# Mutating a minibinder against FdhE

The target is the bacterial formate dehydrogenase accessory protein FdhE.

Target sequence: MVAKSDWTEGYCPICGKEPKIGEIRKDEEGKRYLFCHQCGFKWYFYRIKCPFCGNDEQQSLAYFEVEGEERYRVDVCNKCWRYIKTVELPKSSEEPNMDVEDIATLHLDMIAYDEGYN

Starting binder: QQQKKKKKKGGQHYIKIPKSELTELVRNLLSAFQQGNPLQVLMEMEKLEKAFRKYPHLIEDFRERFRNLLRRLLRKQ

Structure prediction before any mutation:
């Protein structure tokens, strides 16, 4: 699979599916990698950019988290009203099972929907 | 729109939301799944399914994502 410089889109380079969850790797100076539910592939995507519409205006990009669950956050785009969940991985952490992380945060999907995001 | 409180964390606006009963429902399901207790998993799934009835688009997404979890888990287990 090609490096991030060859693929700059938010959808999966293997199967074209849109991501529902991604991770921030503190071991890699906070780079964001998105996760494909279909095939399990991970790819780099710039953090200050909406993976769905390409919006990179910081004022219209936000996130929220539930008190006491700072491992997870919900990144939202106030231009296209889409959201993506993000797992913040500490330094020296084991690689997460992103399918498990997705199930562990279904309540964030519900909260995002209640706040008007898809 | 959600009211926002600006903080320095990666250059994005930041909002913190308090815990909710939905958080507890999902945590109970995950705990039952990790314990390998099939009856408890079914009980917690039923509770979560009731909450999903208010979120029809999430039900479809959840079924697909849960199927993928099971497929990968069975491959390992």

Every structure and every verdict on binding here comes from computation, not experiment.

## Mutant 1

Q: What happens when the binder's loop residue Lys19 goes to Arg and Arg27, in helix 1, goes to Gln?

A: Predicted affinity is about the same. Gln27 gives up the salt bridge to target Glu69, but Arg19 forms one with that residue, keeps the contact with Val66 and adds Glu67. One bridge may simply replace the other. The starting design remains the parent, the best so far.

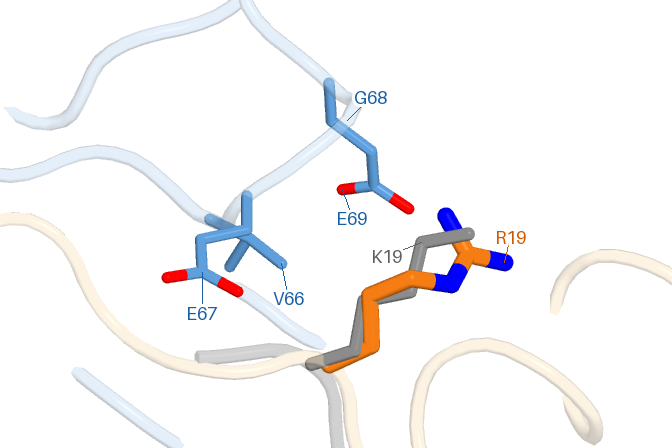
Lys19 to Arg, with the old side chain gray, the new one orange, and target residues including Val66, Glu67 and Glu69 blue. The close-ups each come from a single predicted structure, whose polar contacts are dashed; the description keeps to bonds found in a majority of the models.

## Mutant 2

Q: What does Phe62 to Glu do in the binder's helix 3?

A: The modelled interface deteriorates. Phe62 rests against target Ile103 and Leu106, whereas the mutant cannot be placed reliably, so its contacts are unknown. A charged group is probably costly against these nonpolar side chains. Phe62 stays.

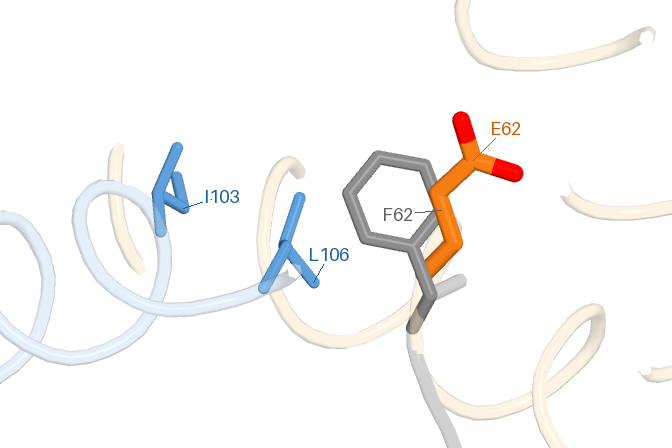
Phe62 to Glu, with target Ile103 and Leu106.

## Mutant 3

Q: How does Gly11 to Asp fare in the binder's N-terminal loop?

A: The modelled interface is essentially unchanged. Glycine only grazes target Gln58, and aspartate only grazes Gln58 and Ile48. The position seems too peripheral for the added charge to matter, and the parent stands.

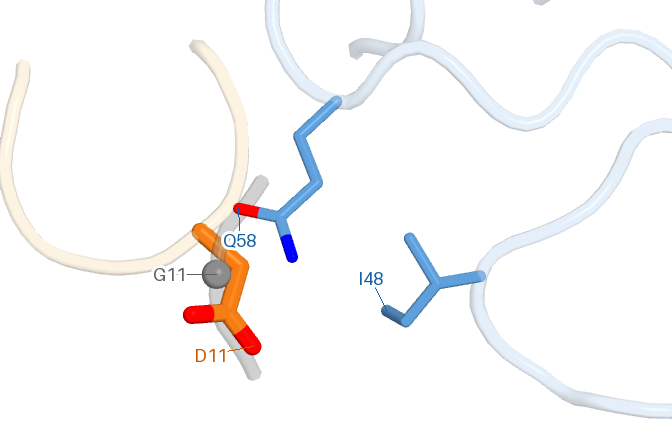
Gly11 to Asp, with target Ile48 and Gln58.

## Mutant 4

Q: What follows from reversing a charge in the binder's helix 1, with Arg27 to Asp?

A: Predicted affinity holds roughly level. The salt bridge to target Glu69 disappears, and Asp27 finds no lasting partner. That bridge therefore seems to be worth little in this parent, as is common for ion pairs that compete with water. Arg27 is retained.

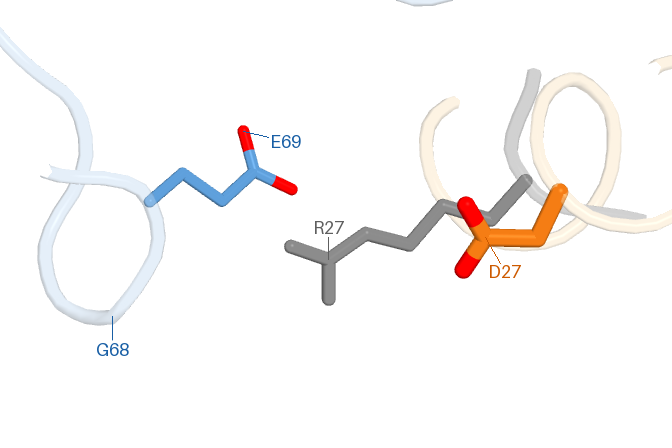
Arg27 to Asp, with target Gly68 and Glu69.

## Mutant 5

Q: What comes of Val26 to Gly, in the binder's helix 1?

A: The modelled interface improves greatly. Valine lies against target Ala104 and Leu106, while glycine merely brushes them and Ile103. Next door, however, binder Arg27 now touches Ala104 and hydrogen-bonds to its backbone, and binder Lys16 reaches target Glu67.

Glycine usually destabilizes a helix, but here losing the side chain may let helix 1 settle closer to the target. This mutant becomes the parent.

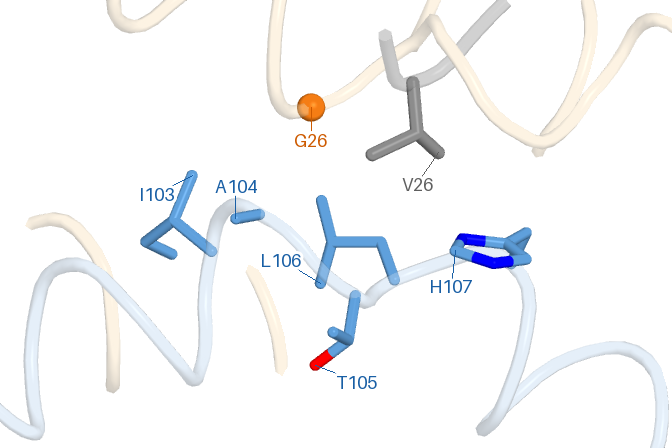
Val26 to Gly, with target Ile103, Ala104 and Leu106.

## Mutant 6

Q: What about Tyr14 to Phe in the binder's strand, with Leu29 to Tyr in helix 1?

A: The mutant is a comparable predicted binder. Phe14 keeps the ring's contacts with target Tyr63 and Glu65. Tyr29, unlike the leucine, reaches target Ile103, Ala104 and Leu106, and hydrogen-bonds to the Ile103 backbone. Meanwhile binder Lys19, Thr23 and Arg27 each lose an interaction, so gains and losses may cancel. Neither mutation is kept.

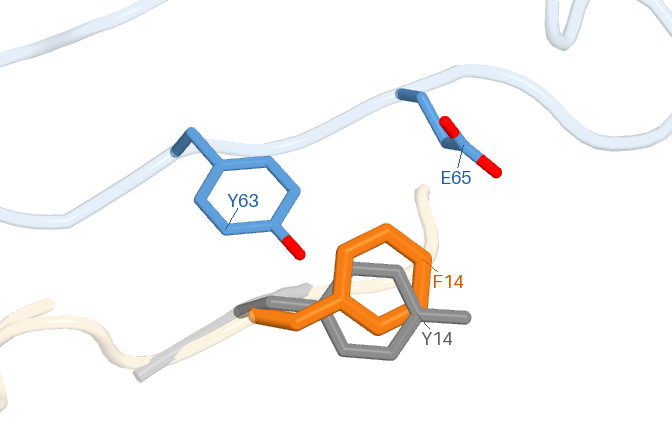
Tyr14 to Phe, with target Tyr63 and Glu65.

## Mutant 7

Q: How does the binder respond to Gln3 to Phe near its N terminus and Ile15 to Arg in its strand?

A: Predicted affinity is higher. Arg15 preserves the backbone hydrogen bonds to target Tyr63 and Glu65 and adds a salt bridge to Glu115. Phe3 lightly touches Glu115 too, where glutamine had no stable contact. A positive charge suits this acidic neighbor, though the two mutations cannot be credited separately. Both enter the parent.

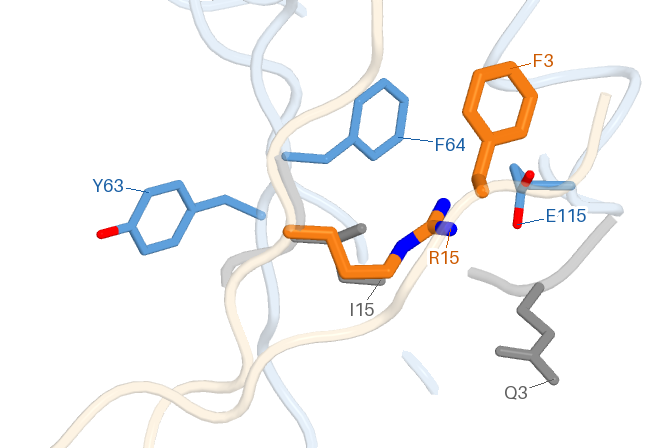
Ile15 to Arg and Gln3 to Phe, with target Tyr63, Phe64 and Glu115.

## Mutant 8

Q: What is the effect of Lys8 to His in the binder's N-terminal loop, plus Phe33 to Val in helix 1?

A: This is a better predicted binder. Neither position contacts the target consistently, before or after, and the one addition is binder Leu69 against target Ile103. A subtle repacking of the binder is possible, but the contacts do not really explain the gain. Both mutations are carried forward.

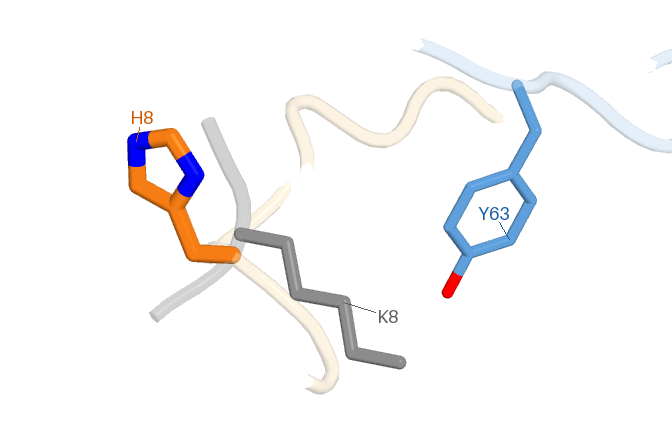
Lys8 to His, with target Tyr63.

## Mutant 9

Q: Where do Leu30 to Gln in the binder's helix 1 and Leu69 to Met in helix 3 lead?

A: Predicted affinity is far lower. Leu30 covers target Val100, Ile103 and Ala104, but Gln30 holds only Val100. Met69 keeps target Asp99 and Ile103 while losing Val100. Binder Arg27 also loses its salt bridge and its hydrogen bond to target Ala104. A polar amide plausibly suits this hydrophobic patch badly, but this pair alone cannot assign the blame. The parent is unchanged.

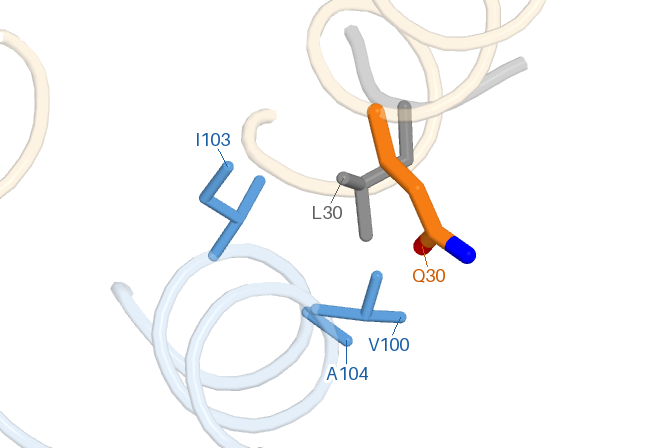
Leu30 to Gln, with target Val100, Ile103 and Ala104.

## Mutant 10

Q: What does the binder's Leu69 to Met do by itself?

A: The modelled interface comes out about even. Leucine touches target Asp99, Val100 and Ile103, and methionine only Asp99, yet the loss is tolerated. This points to Gln30, alone or in combination with Met69, as the source of the previous drop. Leu69 remains.

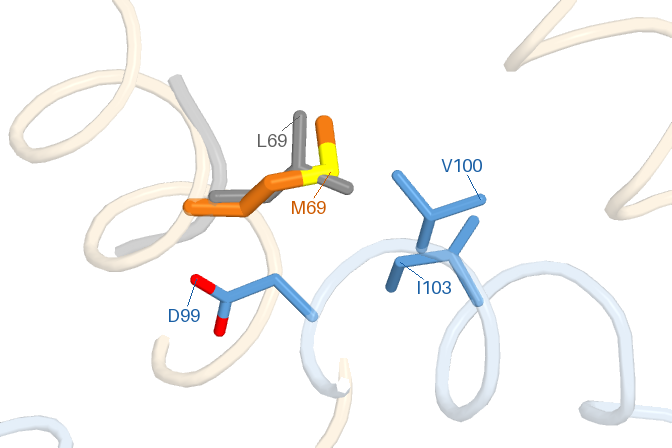
Leu69 to Met, with target Asp99, Val100 and Ile103.

## Mutant 11

Q: What results from Leu48 to Tyr, in the binder's helix 2?

A: The modelled interface deteriorates sharply. Both side chains meet target Leu106, so the direct contact says little. Elsewhere, binder Arg27 loses its hydrogen bond to target Ala104, and binder Thr23 picks up target Glu69. The bulkier, partly polar ring may nudge helix 1 out of position. Leu48 is kept.

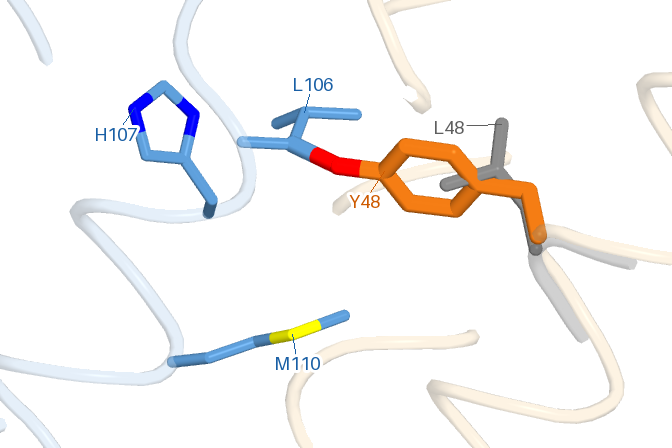
Leu48 to Tyr, with target Leu106, His107 and Met110.

## Mutant 12

Q: How do Phe3 to Ser near the binder's N terminus and Leu58 to Ile in helix 3 work out?

A: The mutant is a poorer predicted binder. In the current parent, Phe3 lies against target Phe64 and Glu115, and serine loses both. Ile58 keeps leucine's partners, target Asp109, Met110 and Tyr113. The missing aromatic contact is the more visible explanation, although isoleucine's branching close to the backbone could also strain the helix. Both mutations are dropped.

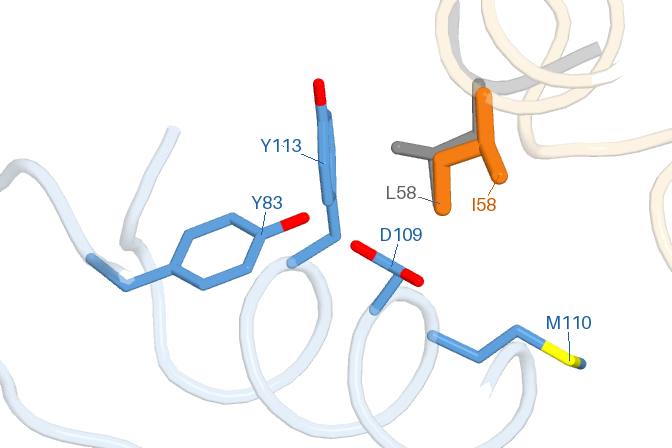
Leu58 to Ile, with target Asp109, Met110 and Tyr113.

## Mutant 13

Q: And Gln2 to His at the binder's N terminus, with Leu22 to Ala in helix 1?

A: Predicted affinity barely moves. His2 loses a faint contact with target Glu115. Leu22 sits against target Met110, whereas alanine only skims it and His107. Binder Asp61 gains a salt bridge to target Lys20, which may compensate, or Leu22 may simply contribute little. The parent stands.

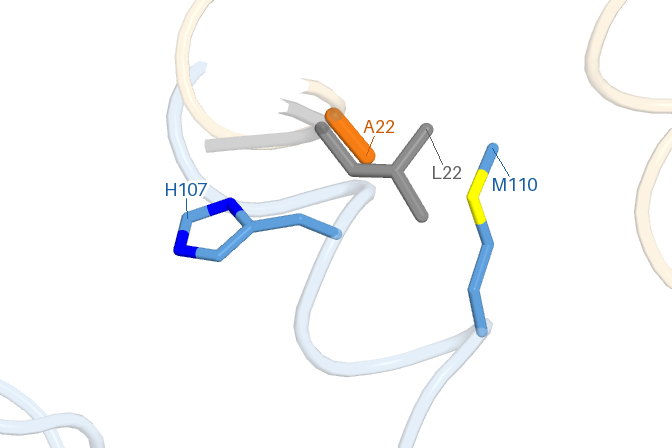
Leu22 to Ala, with target His107 and Met110.

## Mutant 14

Q: What changes with Ala51 to Ile, in the binder's helix 2?

A: It is neither a better nor a poorer predicted binder. Isoleucine makes a full contact with target Met110, which alanine hardly reaches, but binder Leu22 loses its own contact with Met110. One hydrophobic partner apparently displaces another. Ala51 stays.

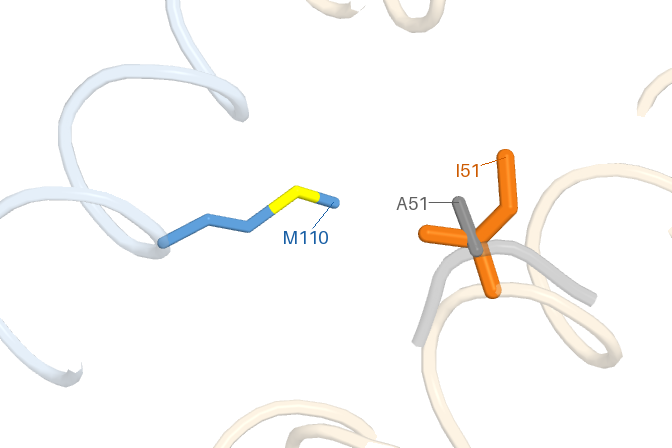
Ala51 to Ile, with target Met110.

## Mutant 15

Q: What happens with Lys16 to Asn in the binder's strand and Gly26 to Phe in helix 1?

A: Predicted affinity is much lower. Asn16 loses lysine's salt bridges to target Glu65 and Glu70. Phe26 presses against target Leu106, His107 and Met110, where glycine made only glancing contacts, and the binder shifts. Binder His13 loses its backbone pairing with target Tyr63, while binder Lys6 now pairs with Tyr63 and Glu65. Added bulk, lost charge or both could drive this rearrangement. Neither mutation is adopted.

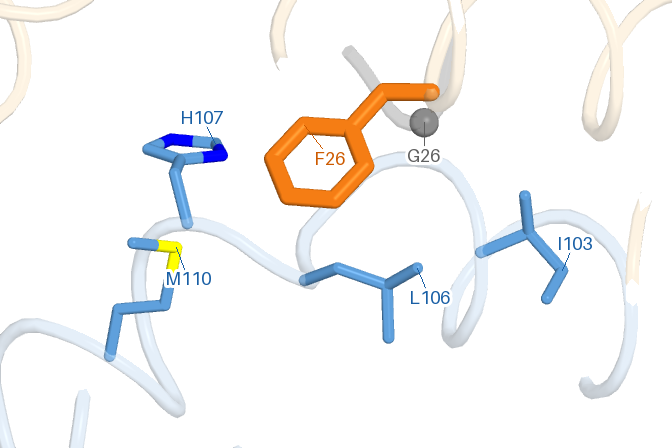
Gly26 to Phe, with target Leu106, His107 and Met110.

## Mutant 16

Q: What do Phe62 to Val and Arg72 to Thr do together in the binder's helix 3?

A: The result is a far poorer predicted binder. Val62 keeps target Leu106 but loses Ile103. Arg72 hydrogen-bonds to the backbone of target His37 and Gln38 and forms a salt bridge with Asp99; threonine manages only a hydrogen bond to Asp99. Binder Arg27 again lets go of the target's Ala104 backbone. Both replacements seem too short for the job, though their shares of the loss are unknown. The parent is retained.

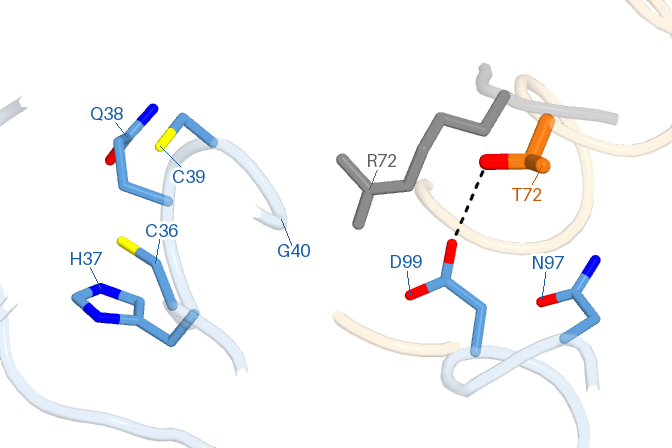
Arg72 to Thr, with target His37, Gln38 and Asp99.

## Mutant 17

Q: What follows from Gly26 to Leu in the binder's helix 1, with Tyr55 to Thr in the loop after helix 2?

A: The modelled interface deteriorates markedly. Leu26 contacts target Ala104, Leu106 and His107, but binder Arg27 loses its Ala104 hydrogen bond and its salt bridge. Thr55 keeps only target Tyr113, giving up tyrosine's contact with Met110 and hydrogen bond to Asp114. Crowding at position 26 would fit the valine and phenylalanine results, but the lost tyrosine may matter as much. Both mutations are discarded.

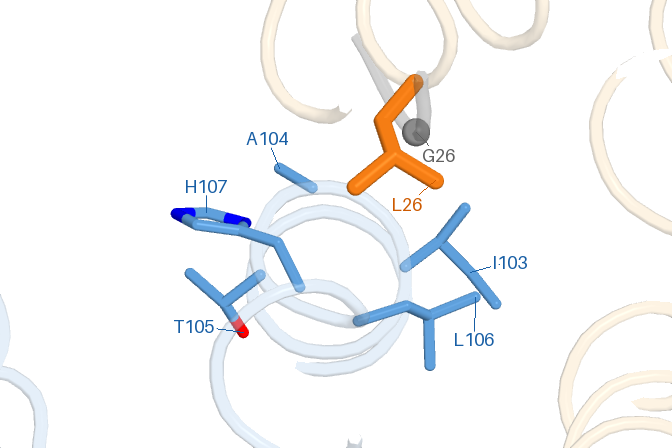
Gly26 to Leu, with target Ala104, Leu106 and His107.

## The best design

Mutant 8 is the best overall, a far better predicted binder than the start, with a confidently modelled interface. It carries Gln3 to Phe, Lys8 to His, Ile15 to Arg, Val26 to Gly and Phe33 to Val.

Final binder: QQFKKKKHKGGQHYRKIPKSELTELGRNLLSAVQQGNPLQVLMEMEKLEKAFRKYPHLIEDFRERFRNLLRRLLRKQ

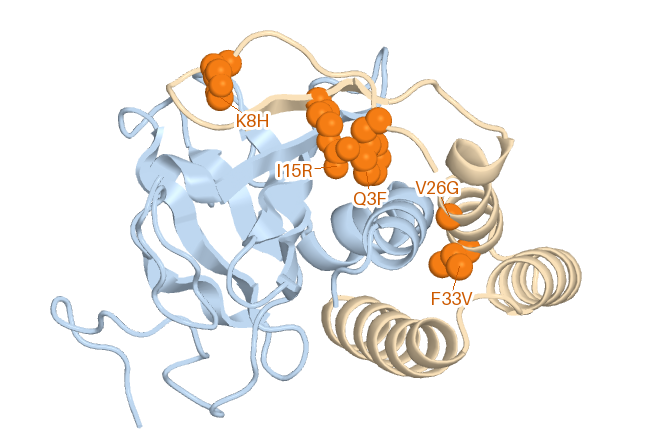
The final complex, with the target pale blue, the binder pale orange and the side chains that differ from the start as orange spheres.

## What the predictions favor against FdhE

The predictions favor hydrophobic cover over the target's helical surface from Val100 to Met110, supplied by binder Leu30, Leu48, Phe52, Leu58 and Phe62. Within that cover they favor glycine at binder position 26, which appears to let Arg27 reach the backbone of target Ala104. That hydrogen bond vanishes in several of the poorest predicted binders.

The favored design also pairs its strand, backbone to backbone, with target Tyr63, Glu65 and Glu67. Long, positive binder side chains meet the target's acids: Arg15 with Glu115, Lys16 with Glu65 and Glu70, and Arg72 with Asp99. Aromatic binder residues add Phe3 against target Phe64 and Tyr55 against Met110 and Asp114. Most of the evidence for these side chains comes from paired mutations, so their individual worth is uncertain.

The predictions argue against a negative charge at binder position 62, a bulky tyrosine at 48, a side chain at 26 and probably a polar residue at 30. Extra contacts alone do not raise predicted affinity, and they are best avoided where they disturb the seating of helix 1 or the pairing of the strand.